# Substitutions in a minibinder for a CheW-like protein

The target is a CheW-like domain-containing protein from Shouchella. Its binding site spans nonpolar strand residues, neighboring loops and the C-terminal helix.

Target sequence: MVEHTKQFTVFAVGEEWYGIDILHLSSIELLDGIRIVPNADPAIMGVVNIRGSLLPVVDLCYLLYQKKIEATETCRLLVCAETLGSFVLAVSEASDICEIDLASIEELSDAPYKKGISHVEGKLVTILDGTQLAKEIEHQVQKQ

Starting 69-residue minibinder: MSLRERIEKILREGRYVDYLIPKRAVRRAEVYEEGDTVVLRIYLRSGKVIVLRVRGDDLEISVEDESDQ

In silico complex, binder last:
Amino acid sequence: MVEHTKQFTVFAVGEEWYGIDILHLSSIELLDGIRIVPNADPAIMGVVNIRGSLLPVVDLCYLLYQKKIEATETCRLLVCAETLGSFVLAVSEASDICEIDLASIEELSDAPYKKGISHVEGKLVTILDGTQLAKEIEHQVQKQ
Amino acid sequence: MSLRERIEKILREGRYVDYLIPKRAVRRAEVYEEGDTVVLRIYLRSGKVIVLRVRGDDLEISVEDESDQ
Repeated sequence: MVEHTKQFTVFAVGEEWYGIDILHLSSIELLDGIRIVPNADPAIMGVVNIRGSLLPVVDLCYLLYQKKIEATETCRLLVCAETLGSFVLAVSEASDICEIDLASIEELSDAPYKKGISHVEGKLVTILDGTQLAKEIEHQVQKQ
Repeated sequence: MSLRERIEKILREGRYVDYLIPKRAVRRAEVYEEGDTVVLRIYLRSGKVIVLRVRGDDLEISVEDESDQ
């Protein structure tokens, strides 16, 4: 029988919960050390140096809601695995790693980077497709 | 692979700039070393140059005019 569960990092963007495959992340860091880059797309907060890697920081709140993230003590940087792309996601809060039954995901059709919705530990979690999200970020930056 | 080599490869492949600045605004980019500092220069069609300097854990960003030699 094929295993139908995967581990996801659950995090908040604004008031909503999201999940991304833990294999698409390499680390979670404090939201700190971002340097503003002139002429960067509005969705890009700047650049950060993480252990010798110089990485663009994507404001995921801006990408999803066209509103800049509010920097607070709970904010985190989700550092993406190199296989996904050379960028970082700024999020409102990082929560737990959860095992999610892939069959429990109720598909959505409103965006290619949203796989669907799952109920996890009393939360309604929107499951993101990391690969499609990376394409959306590139599209956002390059549409100008 | 060193930081410089990673950045240089990504610049050749266009992927780093793809997540940062519209390609239409960029004339060219280059990466090189100055001692223990890796320097990334992004030349904009406006005549501005965005300069990122990385040394260990330090990151400095500045803007230059290409005509200011």

Every structure and binding outcome here is predicted by computation, with nothing measured. Each variant is made from the running best, initially the starting design.

## Leu3 to Ile and Arg6 to Lys

In the binder's first helix, Leu3 rests against target Gly52, while Arg6 hydrogen-bonds to target Ser53 and the Gly52 backbone. Does a variant with Ile3 and Lys6 lose or gain predicted affinity?

Result: Neither, so the starting design stays. Ile3 keeps the Gly52 contact, and Lys6 bonds to the backbone of target Arg51 instead. These conservative substitutions seem to do comparable jobs.

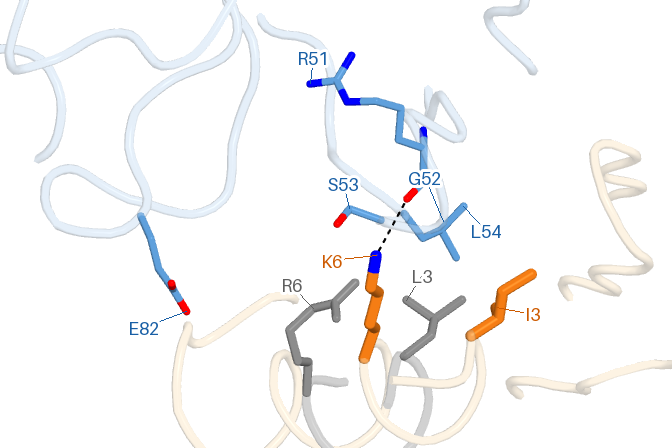
Leu3 to Ile and Arg6 to Lys, with old side chains gray, new ones orange, and target residues including Arg51, Gly52 and Ser53 blue. Dashes in these pictures mark polar contacts in a single prediction; the text follows the consensus of the predictions, so the two can differ.

## Ile10 to Gln

Ile10, in the binder's first helix, only grazes target Ser86. How would glutamine change the modeled interaction?

Result: It would strengthen it, and Gln10 is carried forward. It lightly brushes target Ser53, Leu54 and Leu55, while binder Arg15 gains contact with Ser86. A polar amide may suit this rim of the interface better than a hydrocarbon.

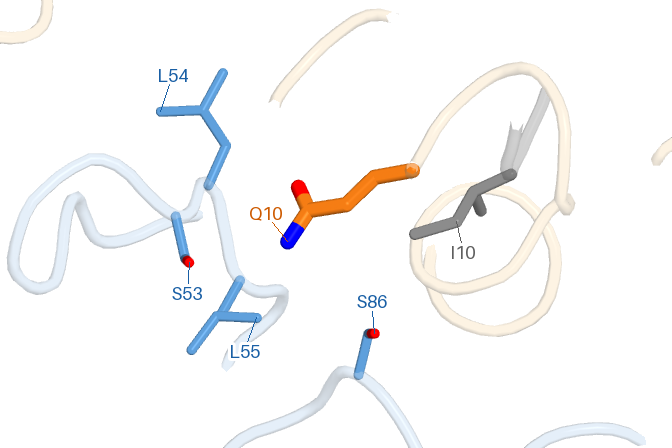
Ile10 to Gln, with target Ser53, Leu54, Leu55 and Ser86.

## Arg6 to Tyr and Ile50 to Tyr

Binder Arg6 now hydrogen-bonds to the backbone of target Arg51, and Ile50, in the binder's third strand, touches target Val37. Would tyrosines at both positions make predicted binding weaker or stronger?

Result: Probably neither, and the running best stays. Tyr6 hydrogen-bonds to target Ser53, while Tyr50 lies against target Val37 and Pro38 and bonds to the Pro38 backbone. These new contacts bring no evident net benefit.

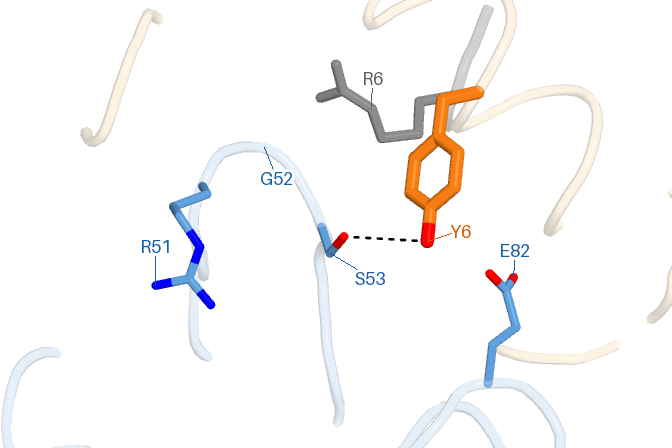
Arg6 to Tyr, with target Arg51, Gly52 and Ser53.

## Leu20 to Ile

Leu20, in the binder's second helix, nestles against target Val37, Val47 and Pro56. Does the isoleucine variant lose or gain affinity?

Result: It loses predicted affinity. Ile20 keeps Val37 and Pro56, and adds target Ala40 and a backbone hydrogen bond with target Asp41, but no longer reaches Val47. Leucine, which branches farther from the backbone, probably fits this hydrophobic patch better.

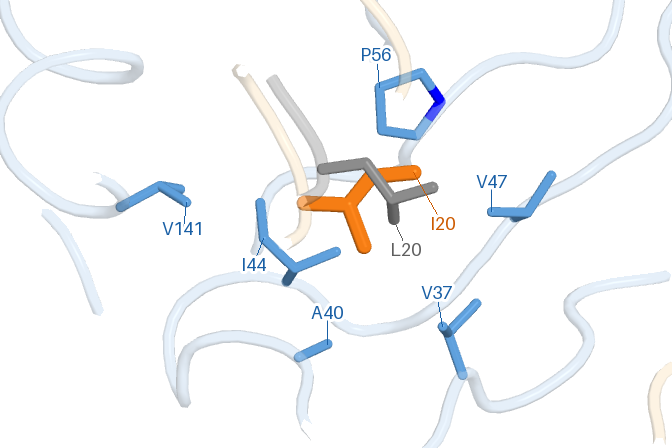
Leu20 to Ile, with target Val37, Ala40, Val47 and Pro56.

## Gln10 to Val

Binder Gln10 skims target Ser53, Leu54 and Leu55. How would valine change the interaction?

Result: It is predicted to weaken it. Val10 only grazes target Ser86, as isoleucine does, and binder Arg15 loses its Ser86 contact. Both branched hydrocarbons trail glutamine, which suggests that a flexible polar side chain suits this position.

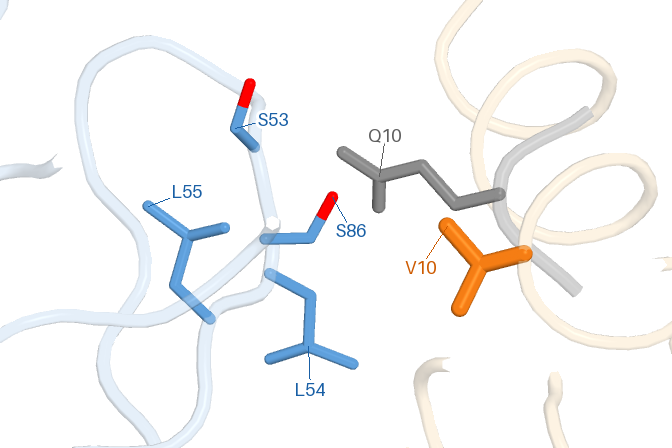
Gln10 to Val, with target Ser53, Leu54, Leu55 and Ser86.

## Leu3 to Ser and Val54 to Phe

Binder Leu3 touches target Gly52, and Val54, in the binder's third strand, meets target Leu54. Would a variant with Ser3 and Phe54 bind more weakly or more strongly?

Result: More weakly, the prediction says. Ser3 hardly reaches Gly52, while Phe54 still meets Leu54 and finds no new partner. Lost packing or crowding by the ring could be responsible, but the two cannot be separated here.

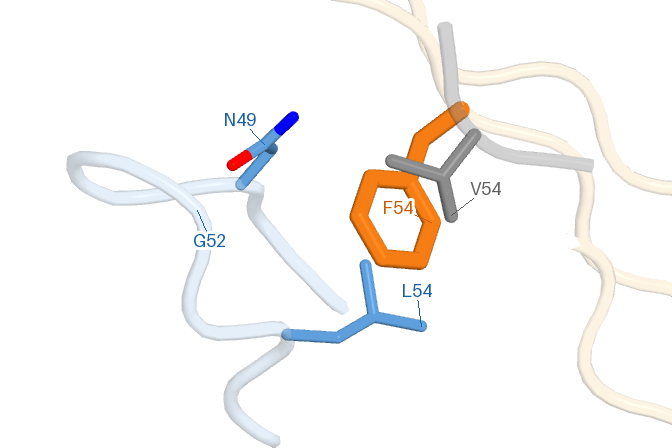
Val54 to Phe, with target Asn49, Gly52 and Leu54.

## Arg6 to Tyr

Binder Arg6 donates a hydrogen bond to the backbone of target Arg51. With tyrosine here as the only substitution, does the variant lose or gain affinity?

Result: It loses computed affinity. Tyr6 touches target Ser53 and bonds to target Ser86, but binder Leu3 and Ile7 lose their contacts with target Gly52 and Leu54. The ring may unseat the first helix. Since the variant that also has Tyr50 comes out even, that substitution may offset the cost.

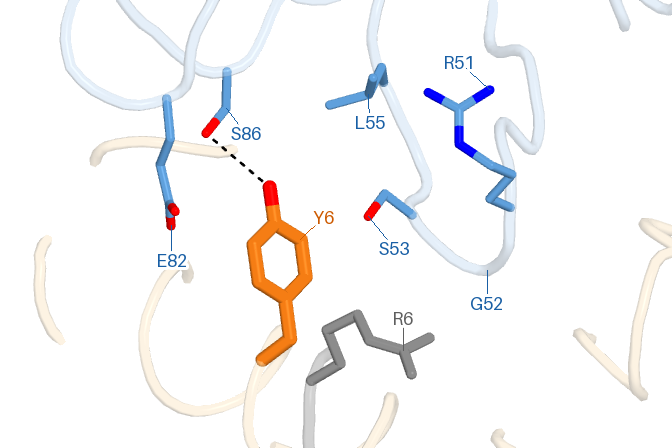
Arg6 to Tyr, with target Arg51, Gly52, Ser53 and Ser86.

## Ile21 to Phe and Ile61 to Val

Ile21, in a binder loop, hydrogen-bonds through its backbone to target Gln142. Ile61, in the binder's fourth strand, contacts target Arg35 and Val47. How would Phe21 and Val61 change the interaction?

Result: They are predicted to strengthen it, and both are carried forward. Phe21 keeps the backbone bond and spreads over target Val37, Asn39 and Ala40, while Val61 retains only Arg35. The ring's added coverage is a plausible reason, though neither substitution is tested alone.

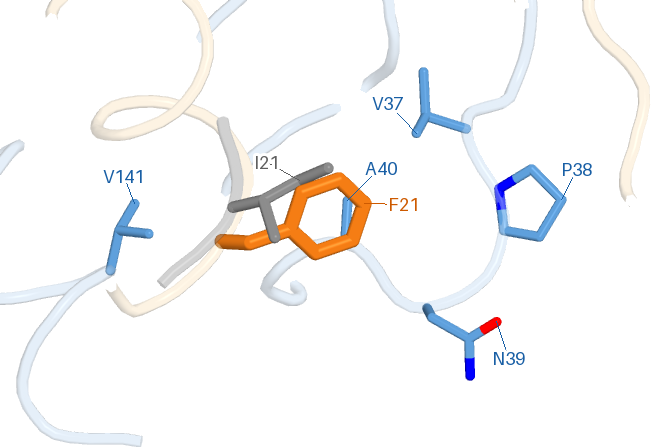
Ile21 to Phe, with target Val37, Asn39 and Ala40.

## Leu20 to Lys and Arg24 to Asn

Binder Leu20 sits against target Val47 and Pro56 and shares a backbone bond with target Asp41. In the following binder loop, Arg24 bonds to the backbones of target Gln142 and Gln144. Would Lys20 and Asn24 make predicted binding weaker or stronger?

Result: Far weaker, most likely. The variant cannot be placed reliably on the target, so its contacts are unknown. Burying a charge in the hydrophobic patch is a likely cost, and losing Arg24 may add to it.

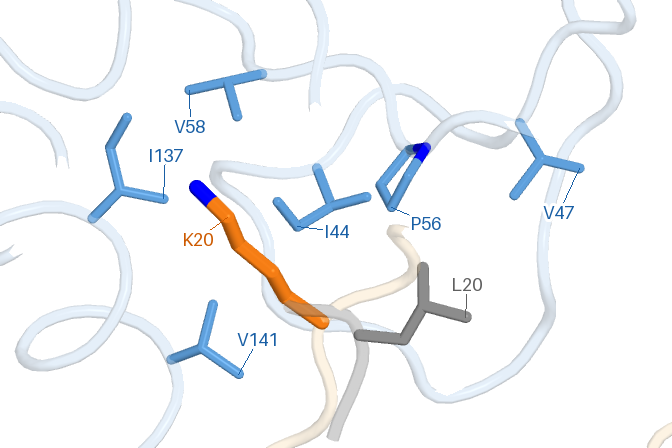
Leu20 to Lys, with the variant laid onto the earlier design's pose beside target Ile44, Val47 and Pro56.

## Val63 to Leu

Val63, in the binder's fourth strand, makes only glancing contact with target Pro38. Does the leucine variant lose or gain predicted affinity?

Result: Neither gain nor loss, so Val63 stays. The longer Leu63 does settle against Pro38, but this contact may be too peripheral to matter.

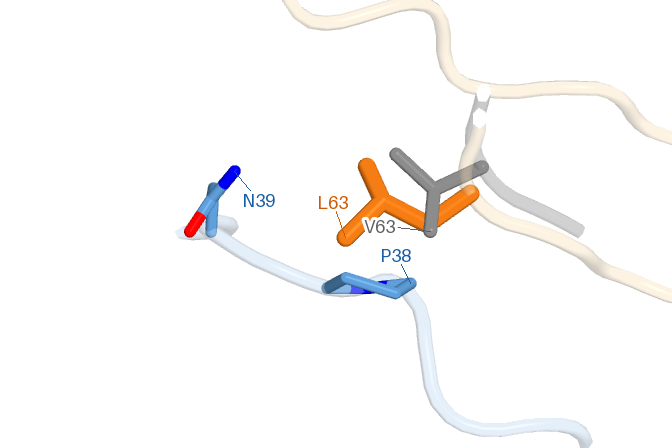
Val63 to Leu, with target Pro38 and Asn39.

## Leu3 to Met

In the running best, binder Leu3 just brushes target Gly52. How would methionine change the modeled interaction?

Result: It likely wouldn't change it, and Leu3 stays. Met3 makes fuller contact with Gly52, and binder Arg15 bonds to the backbone of target Glu82. Glycine offers little surface to bury, which may explain why leucine, isoleucine and methionine appear interchangeable.

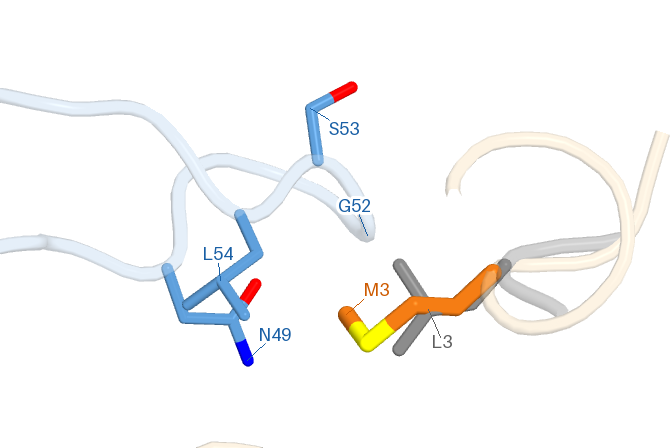
Leu3 to Met, with target Asn49, Gly52 and Ser53.

## Phe21 to Val and Lys23 to Gln

Binder Phe21 covers target Val37, Asn39 and Ala40. Both it and its loop neighbor Lys23 bond through their backbones to target Gln142. Does a variant with Val21 and Gln23 lose or gain affinity?

Result: It is expected to lose affinity. Both backbone bonds survive, but Val21 makes none of the ring's packing contacts. Valine is probably too short, although an effect of Gln23 cannot be excluded.

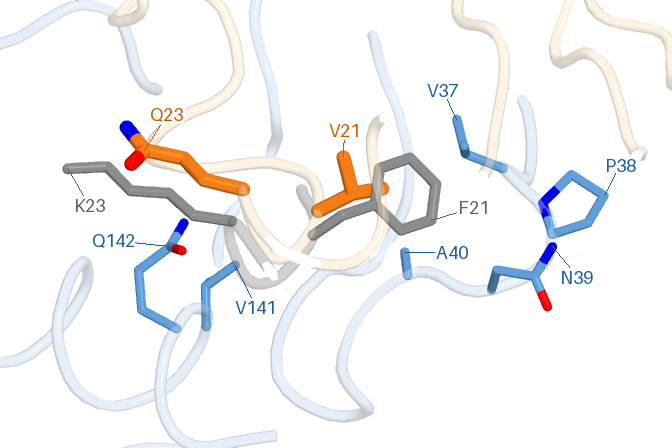
Phe21 to Val and Lys23 to Gln, with target Val37, Asn39, Ala40 and Gln142.

## Tyr16 to Arg

Tyr16, in the binder's second helix, lies across target Leu54, Leu55 and Pro56. How would arginine change the interaction?

Result: It would weaken the computed interaction. Arg16 touches Leu54 and hydrogen-bonds to its backbone, but gives up Leu55 and Pro56. A charged group seems a poor match for this nonpolar stretch, even with an added bond.

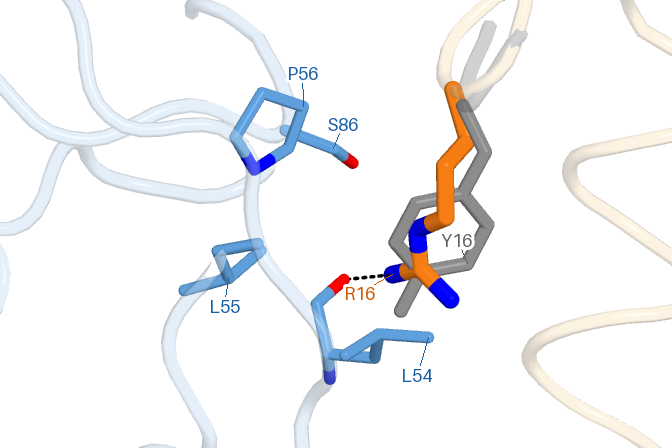
Tyr16 to Arg, with target Leu54, Leu55 and Pro56.

## Leu20 to Asp and Leu59 to Ile

Binder Leu20 contacts target Val47 and Pro56. Leu59, in the binder's fourth strand, fits among target Arg35, Val47, Val48, Asn49 and Leu54. Would Asp20 and Ile59 make binding weaker or stronger?

Result: Much weaker, by prediction. Ile59 preserves leucine's contacts, including a backbone bond to Arg35, whereas Asp20 keeps only its backbone bond with target Asp41. This points to lost hydrophobic packing and a misplaced charge at position 20, without clearing Ile59.

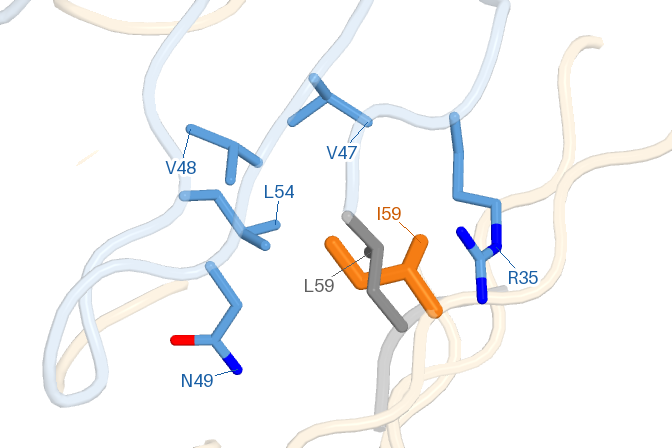
Leu59 to Ile, with target Arg35, Val47, Val48, Asn49 and Leu54.

## Phe21 to Asn

The ring of binder Phe21 rests on target Val37, Asn39 and Ala40, and its backbone bonds to target Gln142. Does the asparagine variant lose or gain affinity?

Result: It loses a great deal of predicted affinity. Asn21 merely grazes target Pro38 and Asn39, and the backbone bonds from binder positions 18, 21 and 23 to Gln142 disappear. The ring may both cover the target's loop and hold the binder's loop against the C-terminal helix.

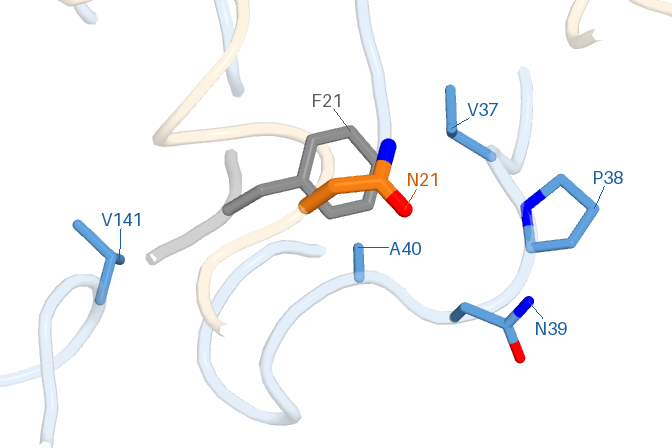
Phe21 to Asn, with target Val37, Pro38, Asn39 and Ala40.

## Tyr16 to Val

Binder Tyr16 spans target Leu54, Leu55 and Pro56. How would valine change the interaction?

Result: It is predicted to strengthen it, and Val16 is carried forward. It touches only Pro56, while binder Asp58 gains a backbone bond to target Asn49. The contacts do not fully explain the gain. Valine keeps the nonpolar Pro56 contact that arginine loses, and being smaller than tyrosine, it may let the binder settle better.

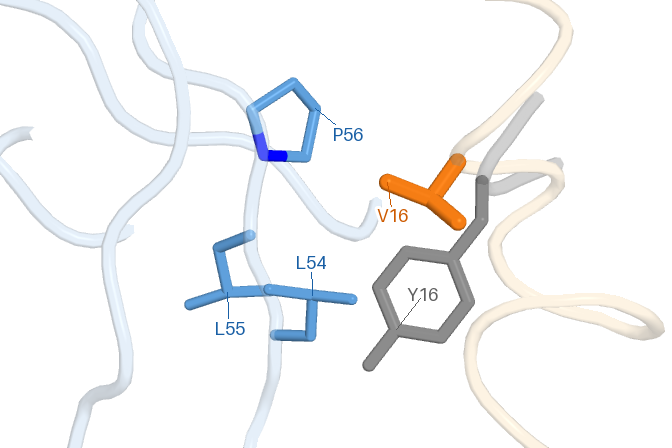
Tyr16 to Val, with target Leu54, Leu55 and Pro56.

## Phe21 to Tyr and Val54 to Thr

Binder Phe21 still covers target Val37, Asn39 and Ala40, while binder Val54 now only skims target Asn49. Would Tyr21 and Thr54 make predicted binding weaker or stronger?

Result: Weaker, most likely. Tyr21 bonds to the backbone of target Pro38 but leaves Val37, and binder Leu20 loses its backbone bond with target Asp41. Thr54 lightly touches target Asn49 and Leu54. Either added hydroxyl could be costly, by shifting the ring or by making a nonpolar position polar.

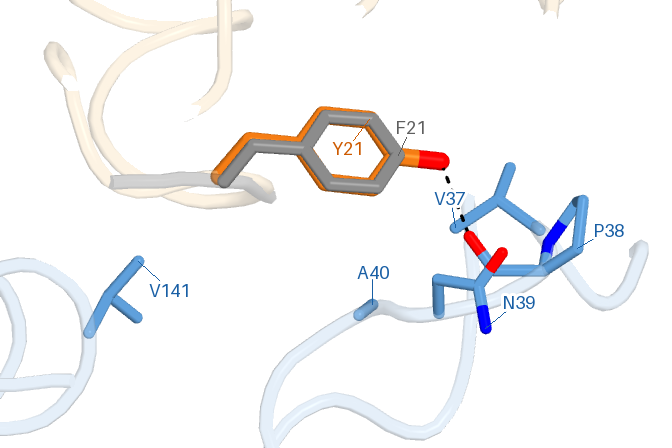
Phe21 to Tyr, with target Val37, Pro38, Asn39 and Ala40.

## Gln10 to Arg and Gly14 to Ala

In the binder's first helix, Gln10 now leans on target Ser53, and Gly14 grazes target Ser86. Does a variant with Arg10 and Ala14 lose or gain affinity?

Result: It loses modeled affinity, so neither substitution is kept. Neither new residue holds a consistent target contact, and binder Leu3 and Arg6 stop packing against target Gly52. Added bulk at either position may nudge the helix away.

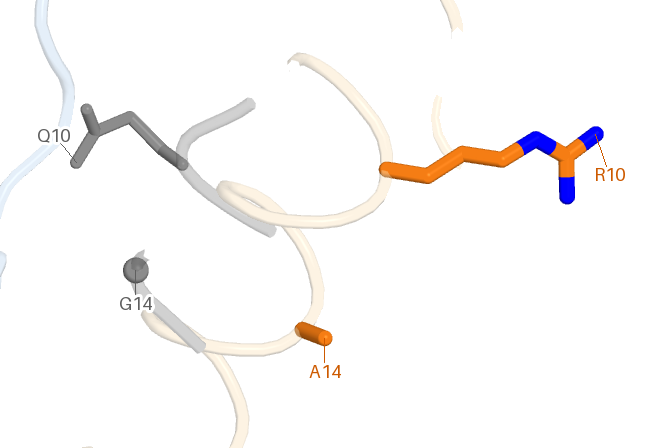
Gln10 to Arg and Gly14 to Ala, with the old binder laid onto the new pose.

## The overall best: Ile10 to Gln, Tyr16 to Val, Ile21 to Phe and Ile61 to Val

The design with these substitutions is predicted to bind far better than the start, and its interface is modeled with confidence.

Final sequence: MSLRERIEKQLREGRVVDYLFPKRAVRRAEVYEEGDTVVLRIYLRSGKVIVLRVRGDDLEVSVEDESDQ

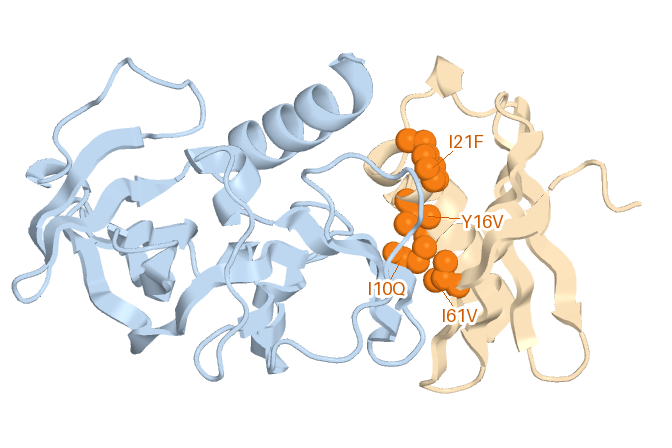
The whole final complex, with the target pale blue, the binder pale orange and side chains that differ from the start as orange spheres.

## What does this target want from a binder?

The predictions favor well-fitted hydrophobic side chains in the binder's second helix and the loop after it. These are a small valine at 16 against target Pro56, leucine at 20 reaching target Val47, and phenylalanine at 21 over target Val37, Asn39 and Ala40. At the rim, they favor neutral, polar glutamine at binder position 10, and appear to accept arginine or lysine at 6 and leucine, isoleucine or methionine at 3.

Binder Tyr19, Leu52 and Leu59 supply further packing, and backbone hydrogen bonds tie the binder to target Arg35, Asp41, Asn49 and Gln142. No variant isolates these contacts, so their importance is inferred from the structures.

The predictions disfavor isoleucine at binder position 20, asparagine at 21, arginine at 16, valine at 10 and tyrosine alone at 6. Paired substitutions also argue against a charge at 20 and valine or tyrosine at 21. Overall, they favor shape and matching polarity over extra contacts, since a new hydrogen bond often brings no computed gain when existing packing is lost.